Client: What is the target, and where does the binder sit on it?

Consultant: The target is cystatin-B, a cysteine protease inhibitor, from cichlid fish of the Pseudocrenilabrinae. The site is a face formed by its strands and neighbouring loops.

Client: The target sequence is: MADVICGGWSETKTADEQIQKICDNVKNQVEKETHENYVEFHAVEYRSQVVAGANYLIKVHVGGTSYLHLMVWQRLPCDGGQDALTGVQQHHHKDDPLVPF

The starting design, a 94-residue minibinder, is: SEERRIERRLRRLARRIARALKKAYRGKSQEERGEIMMDVLAAAGLGEEAMREKAEKYGVEVSEETIKEVAELLKKHPEYFPFFMKAVKAELAQ

Here is the predicted structure of the unmutated complex.
């Protein structure tokens, strides 16, 4: 039986083009919050959670040994499918685990 | 405006929820705290029964009135879920 859709977080997965699109959609919001301009902004891993749409926890490589963890809420497609940044953690490293925040 | 009214209600509810989360956080690692928070807040977006179940699971002591109000507001105004999440996180950071 599929474990709890309402509140369950997936295992860590490799990011794909869909997850990169989500990151690109919120990049300006991230830059506003961190006061940085990112030349590199590559999603590497993610976890997902069903929450009236989807909640995504994404590891993003921003150059060198520096990674961000992003929390993004994606609305249901019937609501326009908008992506909203709900949290940012800076100064992470490649092997830091994705922990919901 | 109506937007300001919804935001004020959600901030008030976020304060109550954050207070309950802080109590439930005692003895928990940072990873455990993040999972508790996201499970409860995600459940609030799914409805009052889901939220009640998660609050009971983690011993998060929120009143039935709070559960009902937040679930109702988020059902009526799902676009405010990111605002609500940020409001709870801001209260926890204090």

How do they meet?

Consultant: The binder's second helix lies against target Gly7, Trp9, Val51, Met71 and Phe101, and its fifth against target Trp73, Ala84, Leu85, Thr86 and Phe101. Every structure and outcome here is a computed prediction, not a laboratory measurement. Each substitution is made on the working design, the best so far.

Client: What does Lys89Ile do?

Consultant: Lys89, in the fifth helix, rests against target Phe101 and hydrogen-bonds to its backbone. This design scores below the start. It has no reliable placement on the target, possibly because isoleucine's side chain cannot make that bond.

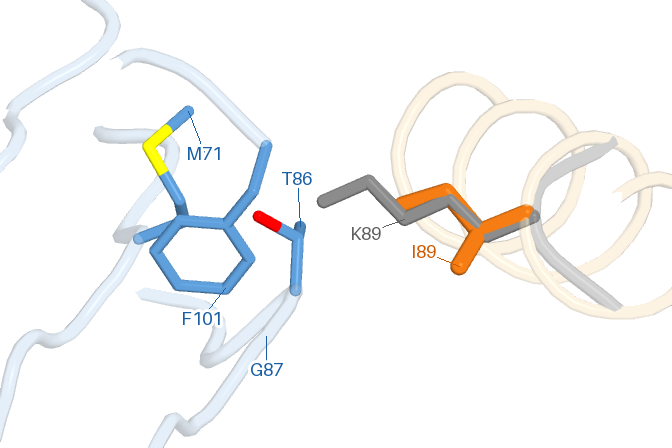
Lys89Ile overlaid on the earlier pose, with the old side chain gray, the new one orange, and target Met71, Thr86, Gly87 and Phe101 blue. Dashes in these pictures mark polar contacts in a single prediction; the text follows the consensus of the predictions, so the two can differ.

Client: And Asp39Asn, in the second helix?

Consultant: Asp39 sits against target Gly7. Asparagine scores below it, leaving the binder's position uncertain. The two are similar in size, so the charge may matter, though the contacts do not show why.

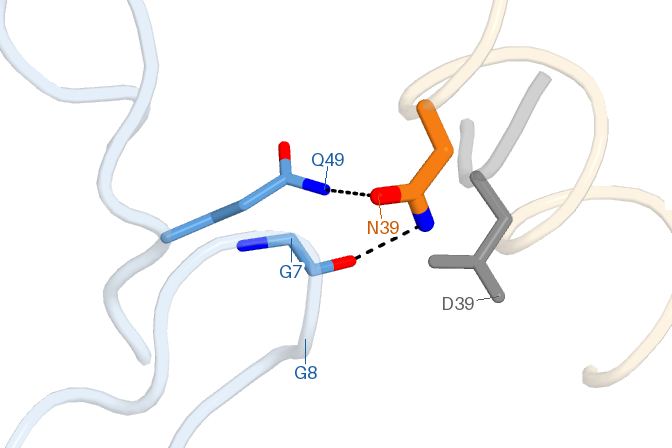
Asp39Asn beside target Gly7, Gly8 and Gln49.

Client: What about Pro82Trp?

Consultant: Pro82, in the fifth helix, nestles against target Trp73, Ala84 and Thr86. The design scores below the start. No dependable arrangement emerges, and tryptophan may be too bulky for that space.

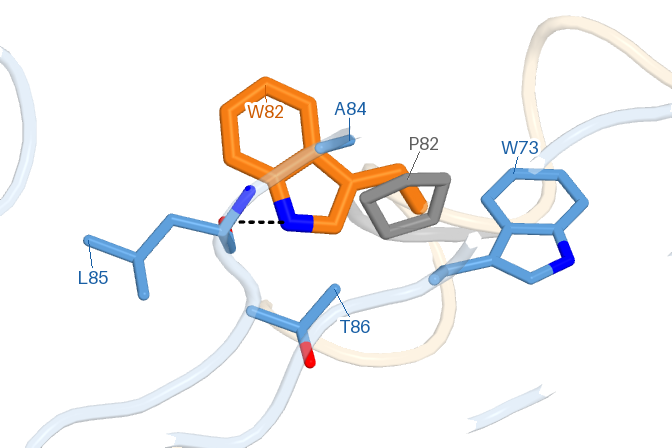
Pro82Trp with target Trp73, Ala84, Leu85 and Thr86.

Client: And Pro82Tyr?

Consultant: Replacing the same proline with tyrosine also scores below the start, again without a clear placement. Both results suggest that proline's compactness, or its constraint on the backbone, suits this spot.

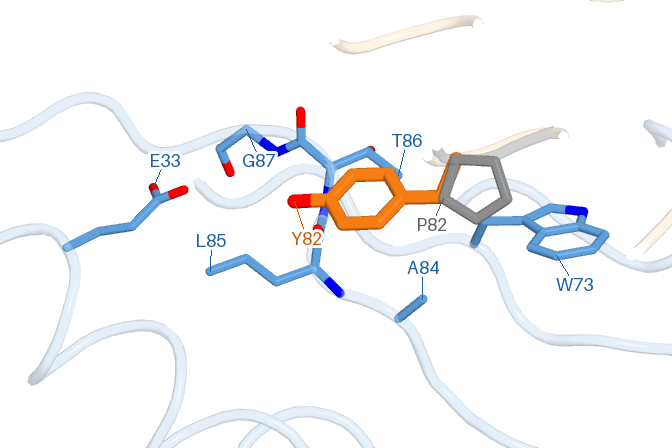
Pro82Tyr overlaid on the earlier pose, near target Trp73, Ala84 and Thr86.

Client: How does Glu35Phe fare?

Consultant: Glu35, in the second helix, has no lasting contact with the target. Phenylalanine scores above it, and this becomes the working design. The ring lies against target Ile5, Cys6, Trp9, Arg47 and Pro100, probably helping by covering a largely nonpolar patch. Elsewhere, the backbone of binder Met38 gains a hydrogen bond to target Gln49, while binder Leu46 and Met85 meet target Val51 and Trp73, respectively.

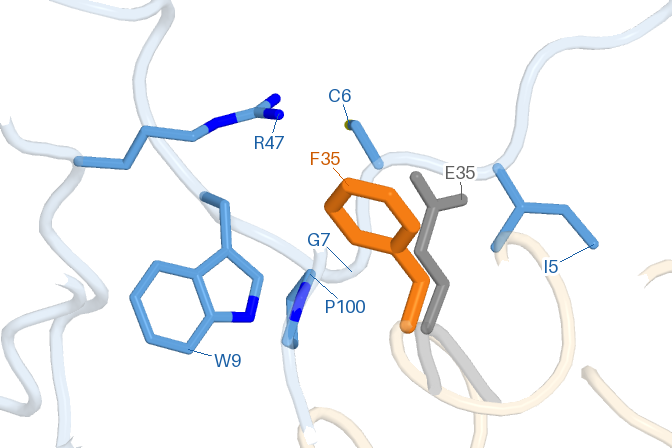
Glu35Phe with target Ile5, Cys6, Trp9, Arg47 and Pro100.

Client: What happens with Met85Gln?

Consultant: Binder Met85, in the fifth helix, leans on target Trp73 and Thr86. The result scores below the working design. Glutamine only grazes those residues and target Asn55, and its polar amide is probably a poorer partner for the tryptophan ring.

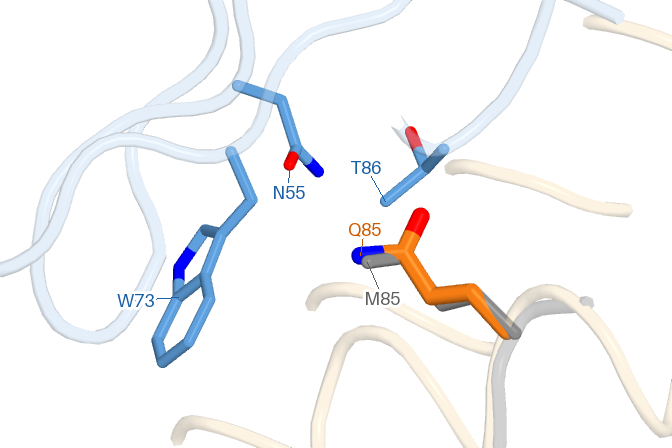
Met85Gln near target Asn55, Trp73 and Thr86.

Client: And Gly34Asn together with Pro82Ala?

Consultant: Gly34, in the second helix, brushes target Pro100, while Pro82 contacts target Trp73 and Ala84. The pair scores far below the working design and cannot be placed with confidence. Asparagine may crowd the interface, or alanine may lose proline's fit, but their effects cannot be separated.

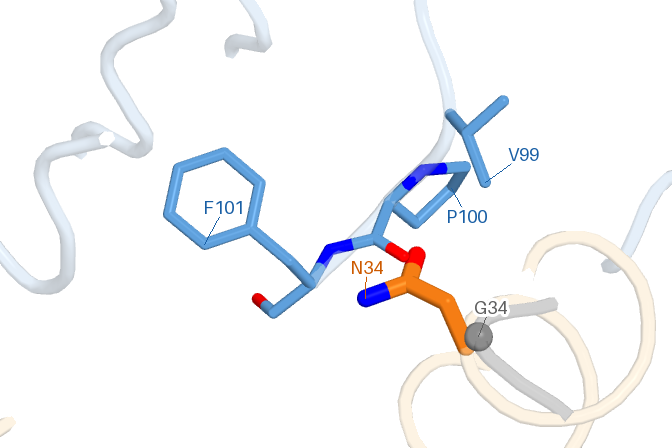
Gly34Asn overlaid on the earlier pose, near target Val99, Pro100 and Phe101.

Client: What does Phe81Ala do?

Consultant: Phe81, in the fifth helix, spans target Val51 and Trp73. Alanine scores below it. It keeps only the Trp73 contact, and the binder shifts. Binder Glu31 trades target Val99 for Pro100 and a salt bridge with Arg47, while binder Phe35 trades target Trp9 and Arg47 for Gln49. The Phe81 ring seems to help hold the whole binder in position.

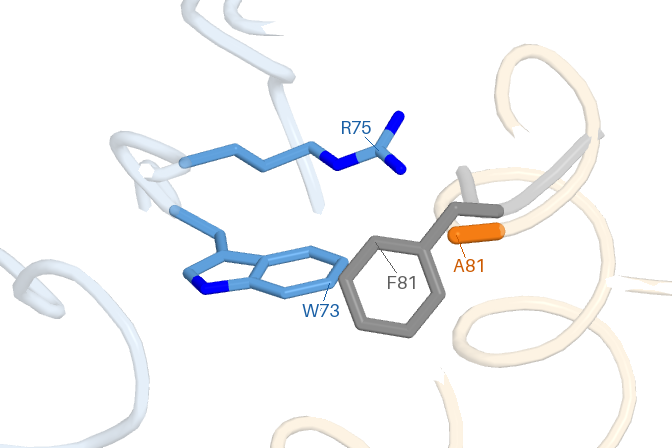
Phe81Ala near target Trp73 and Arg75, with the old binder overlaid on the new pose.

Client: What about Pro78Val?

Consultant: Pro78, in the fifth helix, just skims target Trp73 and Arg75. This design scores above the working design and replaces it. Valine settles against Trp73, so its small branched side chain probably fits the ring more closely.

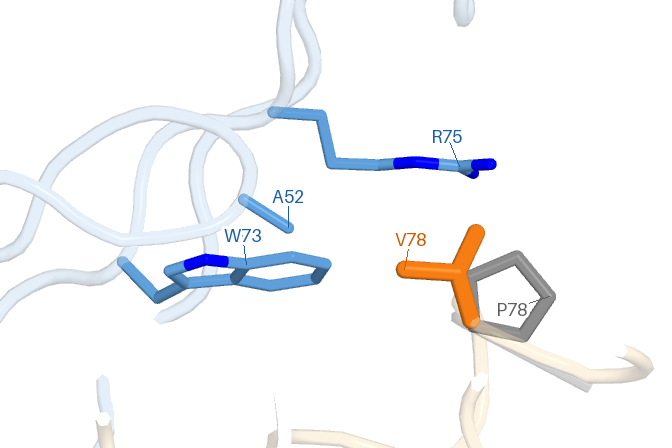
Pro78Val with target Ala52, Trp73 and Arg75.

Client: And Phe35Glu, restoring the original residue?

Consultant: Phe35 covers target Ile5, Cys6, Trp9, Arg47 and Pro100. The reversal scores below the working design. Glutamate now forms a salt bridge with target Arg47 and touches Pro100, but that apparently does not make up for the lost nonpolar contact.

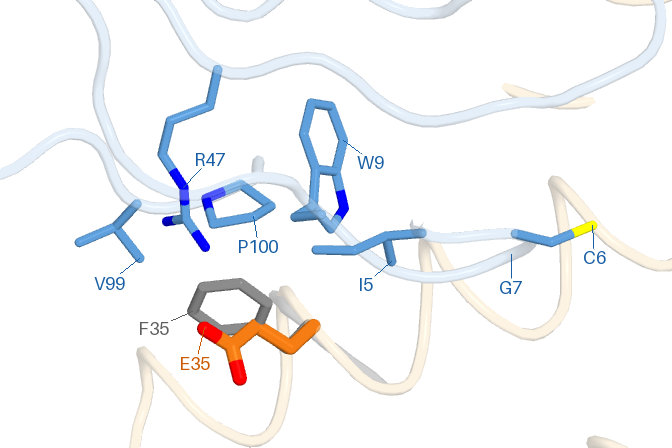
Phe35Glu with target Ile5, Cys6, Trp9, Arg47 and Pro100.

Client: How does Val78Phe fare?

Consultant: Val78 rests on target Trp73. With phenylalanine, the design scores far below the working design. The ring reaches target Trp73, Arg75, Gln82 and Ala84, but the binder adopts a different pose. The likely reason is that valine fits the existing arrangement, whereas a large ring disrupts it.

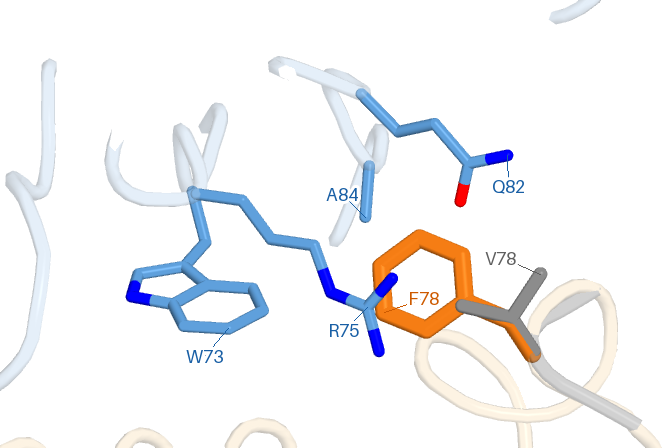
Val78Phe near target Trp73, Arg75, Gln82 and Ala84, with the old binder overlaid on the new pose.

Client: What about Glu79Arg with Lys86Arg?

Consultant: Both are in the fifth helix. Glu79 grazes target Arg75, while Lys86 contacts target Thr86 and hydrogen-bonds to the backbone of target Leu85. The pair scores above the working design, and both are carried forward. Arg79 still only grazes Arg75. Arg86 keeps lysine's contacts and adds a salt bridge with target Glu33. That bridge is a plausible explanation, though neither substitution is tried alone.

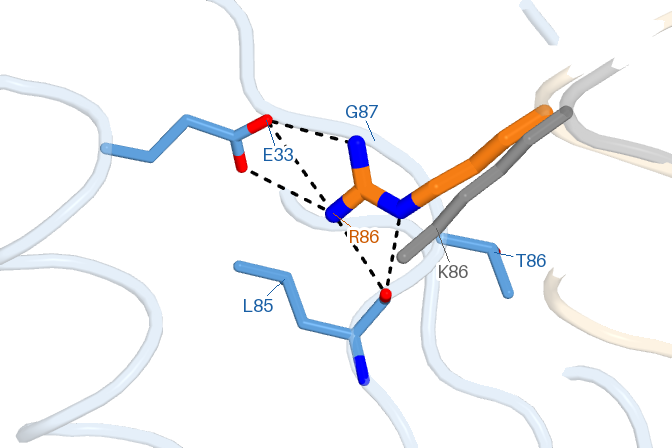
Lys86Arg with target Glu33, Leu85, Thr86 and Gly87.

Client: And Met37Trp with Met38Ser?

Consultant: In the second helix, Met37 touches target Phe101, and Met38 lies among target Trp9, Met71 and Pro100. This combination scores far below the working design. Trp37 still meets Phe101. Ser38 touches and hydrogen-bonds to Trp9, and its backbone bonds to target Gln49, but it loses Met71 and Pro100. Binder Pro82 gains target Thr86, while binder Met85 loses target Trp73. Removing methionine's nonpolar bulk at 38 may be the cost, though the tryptophan could contribute.

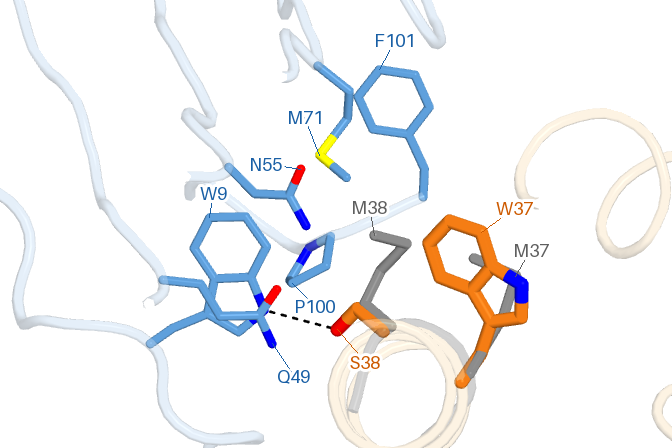
Met37Trp and Met38Ser with target Trp9, Gln49, Met71, Pro100 and Phe101.

Client: What does Lys68Arg do?

Consultant: Lys68, in the fourth helix, makes no consistent target contact. The design scores about level with the working design, which stays. Arginine is likewise away from the interface, which probably explains it.

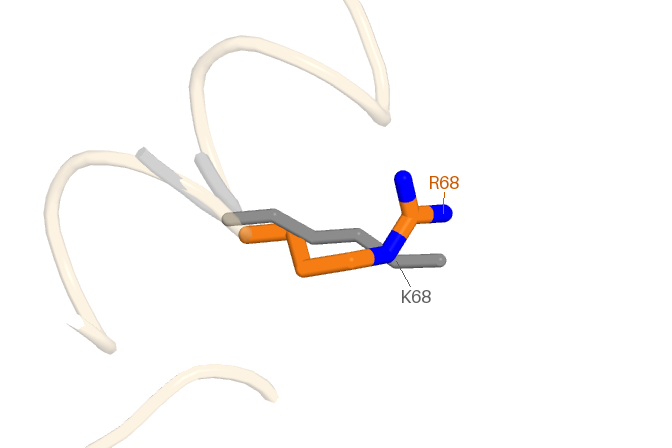
Lys68Arg, with no target residue near enough to draw.

Client: And Tyr80Phe?

Consultant: Tyr80 is in the fifth helix but has no regular partner on the target. Phenylalanine scores about the same and is not kept. It finds no partner either, so the hydroxyl seems unimportant to the interface.

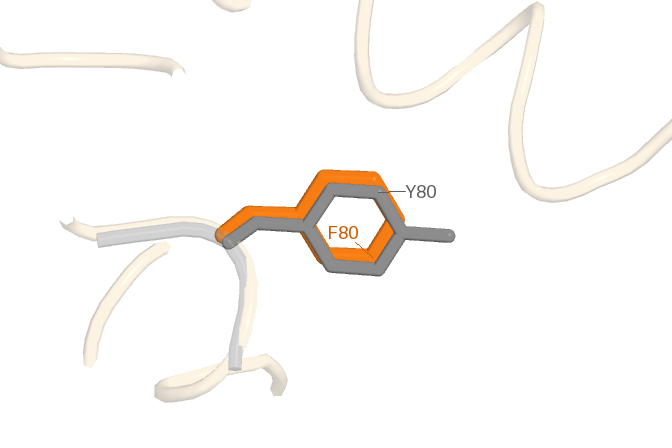
Tyr80Phe, with no target residue close enough to show.

Client: What about Glu65Asp?

Consultant: Glu65, in the fourth helix, sits clear of the target. The outcome is essentially unchanged, and the working design stays. Aspartate also sits clear, so shortening this side chain probably matters little.

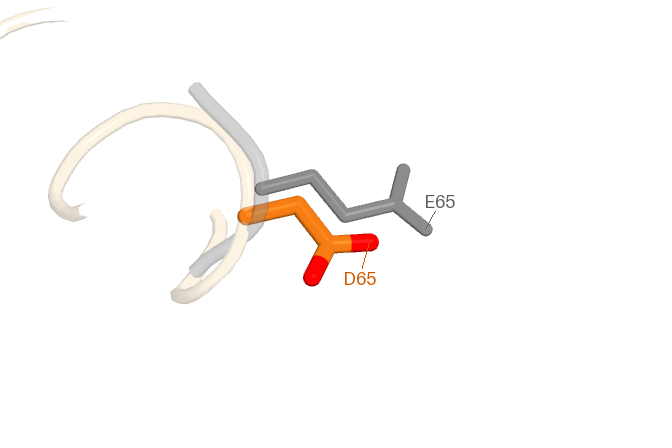
Glu65Asp, with no target residue within drawing range.

Client: Which design is best overall?

Consultant: The one carrying Glu35Phe, Pro78Val, Glu79Arg and Lys86Arg. It scores far above the start, and its interface is confidently predicted.

Its sequence is: SEERRIERRLRRLARRIARALKKAYRGKSQEERGFIMMDVLAAAGLGEEAMREKAEKYGVEVSEETIKEVAELLKKHVRYFPFFMRAVKAELAQ

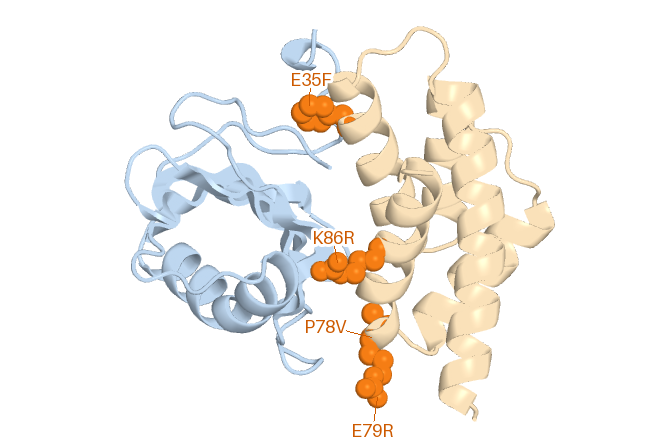
The final complex, with the target pale blue, the binder pale orange, and side chains that differ from the start as orange spheres.

Client: So what does this target want from a binder?

Consultant: The predictions favor two helices with nonpolar contacts supported by polar ones. On the second helix, they favor phenylalanine at 35 over the target patch around Ile5, Trp9 and Pro100, and aspartate at 39 beside target Gly7. Methionines at 37 and 38, changed only as a pair, cover target Phe101, Trp9 and Met71.

On the fifth, they favor surrounding target Trp73 with compact Val78 and Pro82, aromatic Phe81 and nonpolar Met85. Binder Arg86 and Lys89 supply long, positively charged side chains that hydrogen-bond to the target backbone, with Arg86 also reaching target Glu33.

They disfavor large rings at binder positions 78 and 82, glutamate at 35, asparagine at 39, alanine at 81, glutamine at 85 and isoleucine at 89, as well as the pairs Gly34Asn with Pro82Ala and Met37Trp with Met38Ser. Conservative substitutions away from the target make little predicted difference.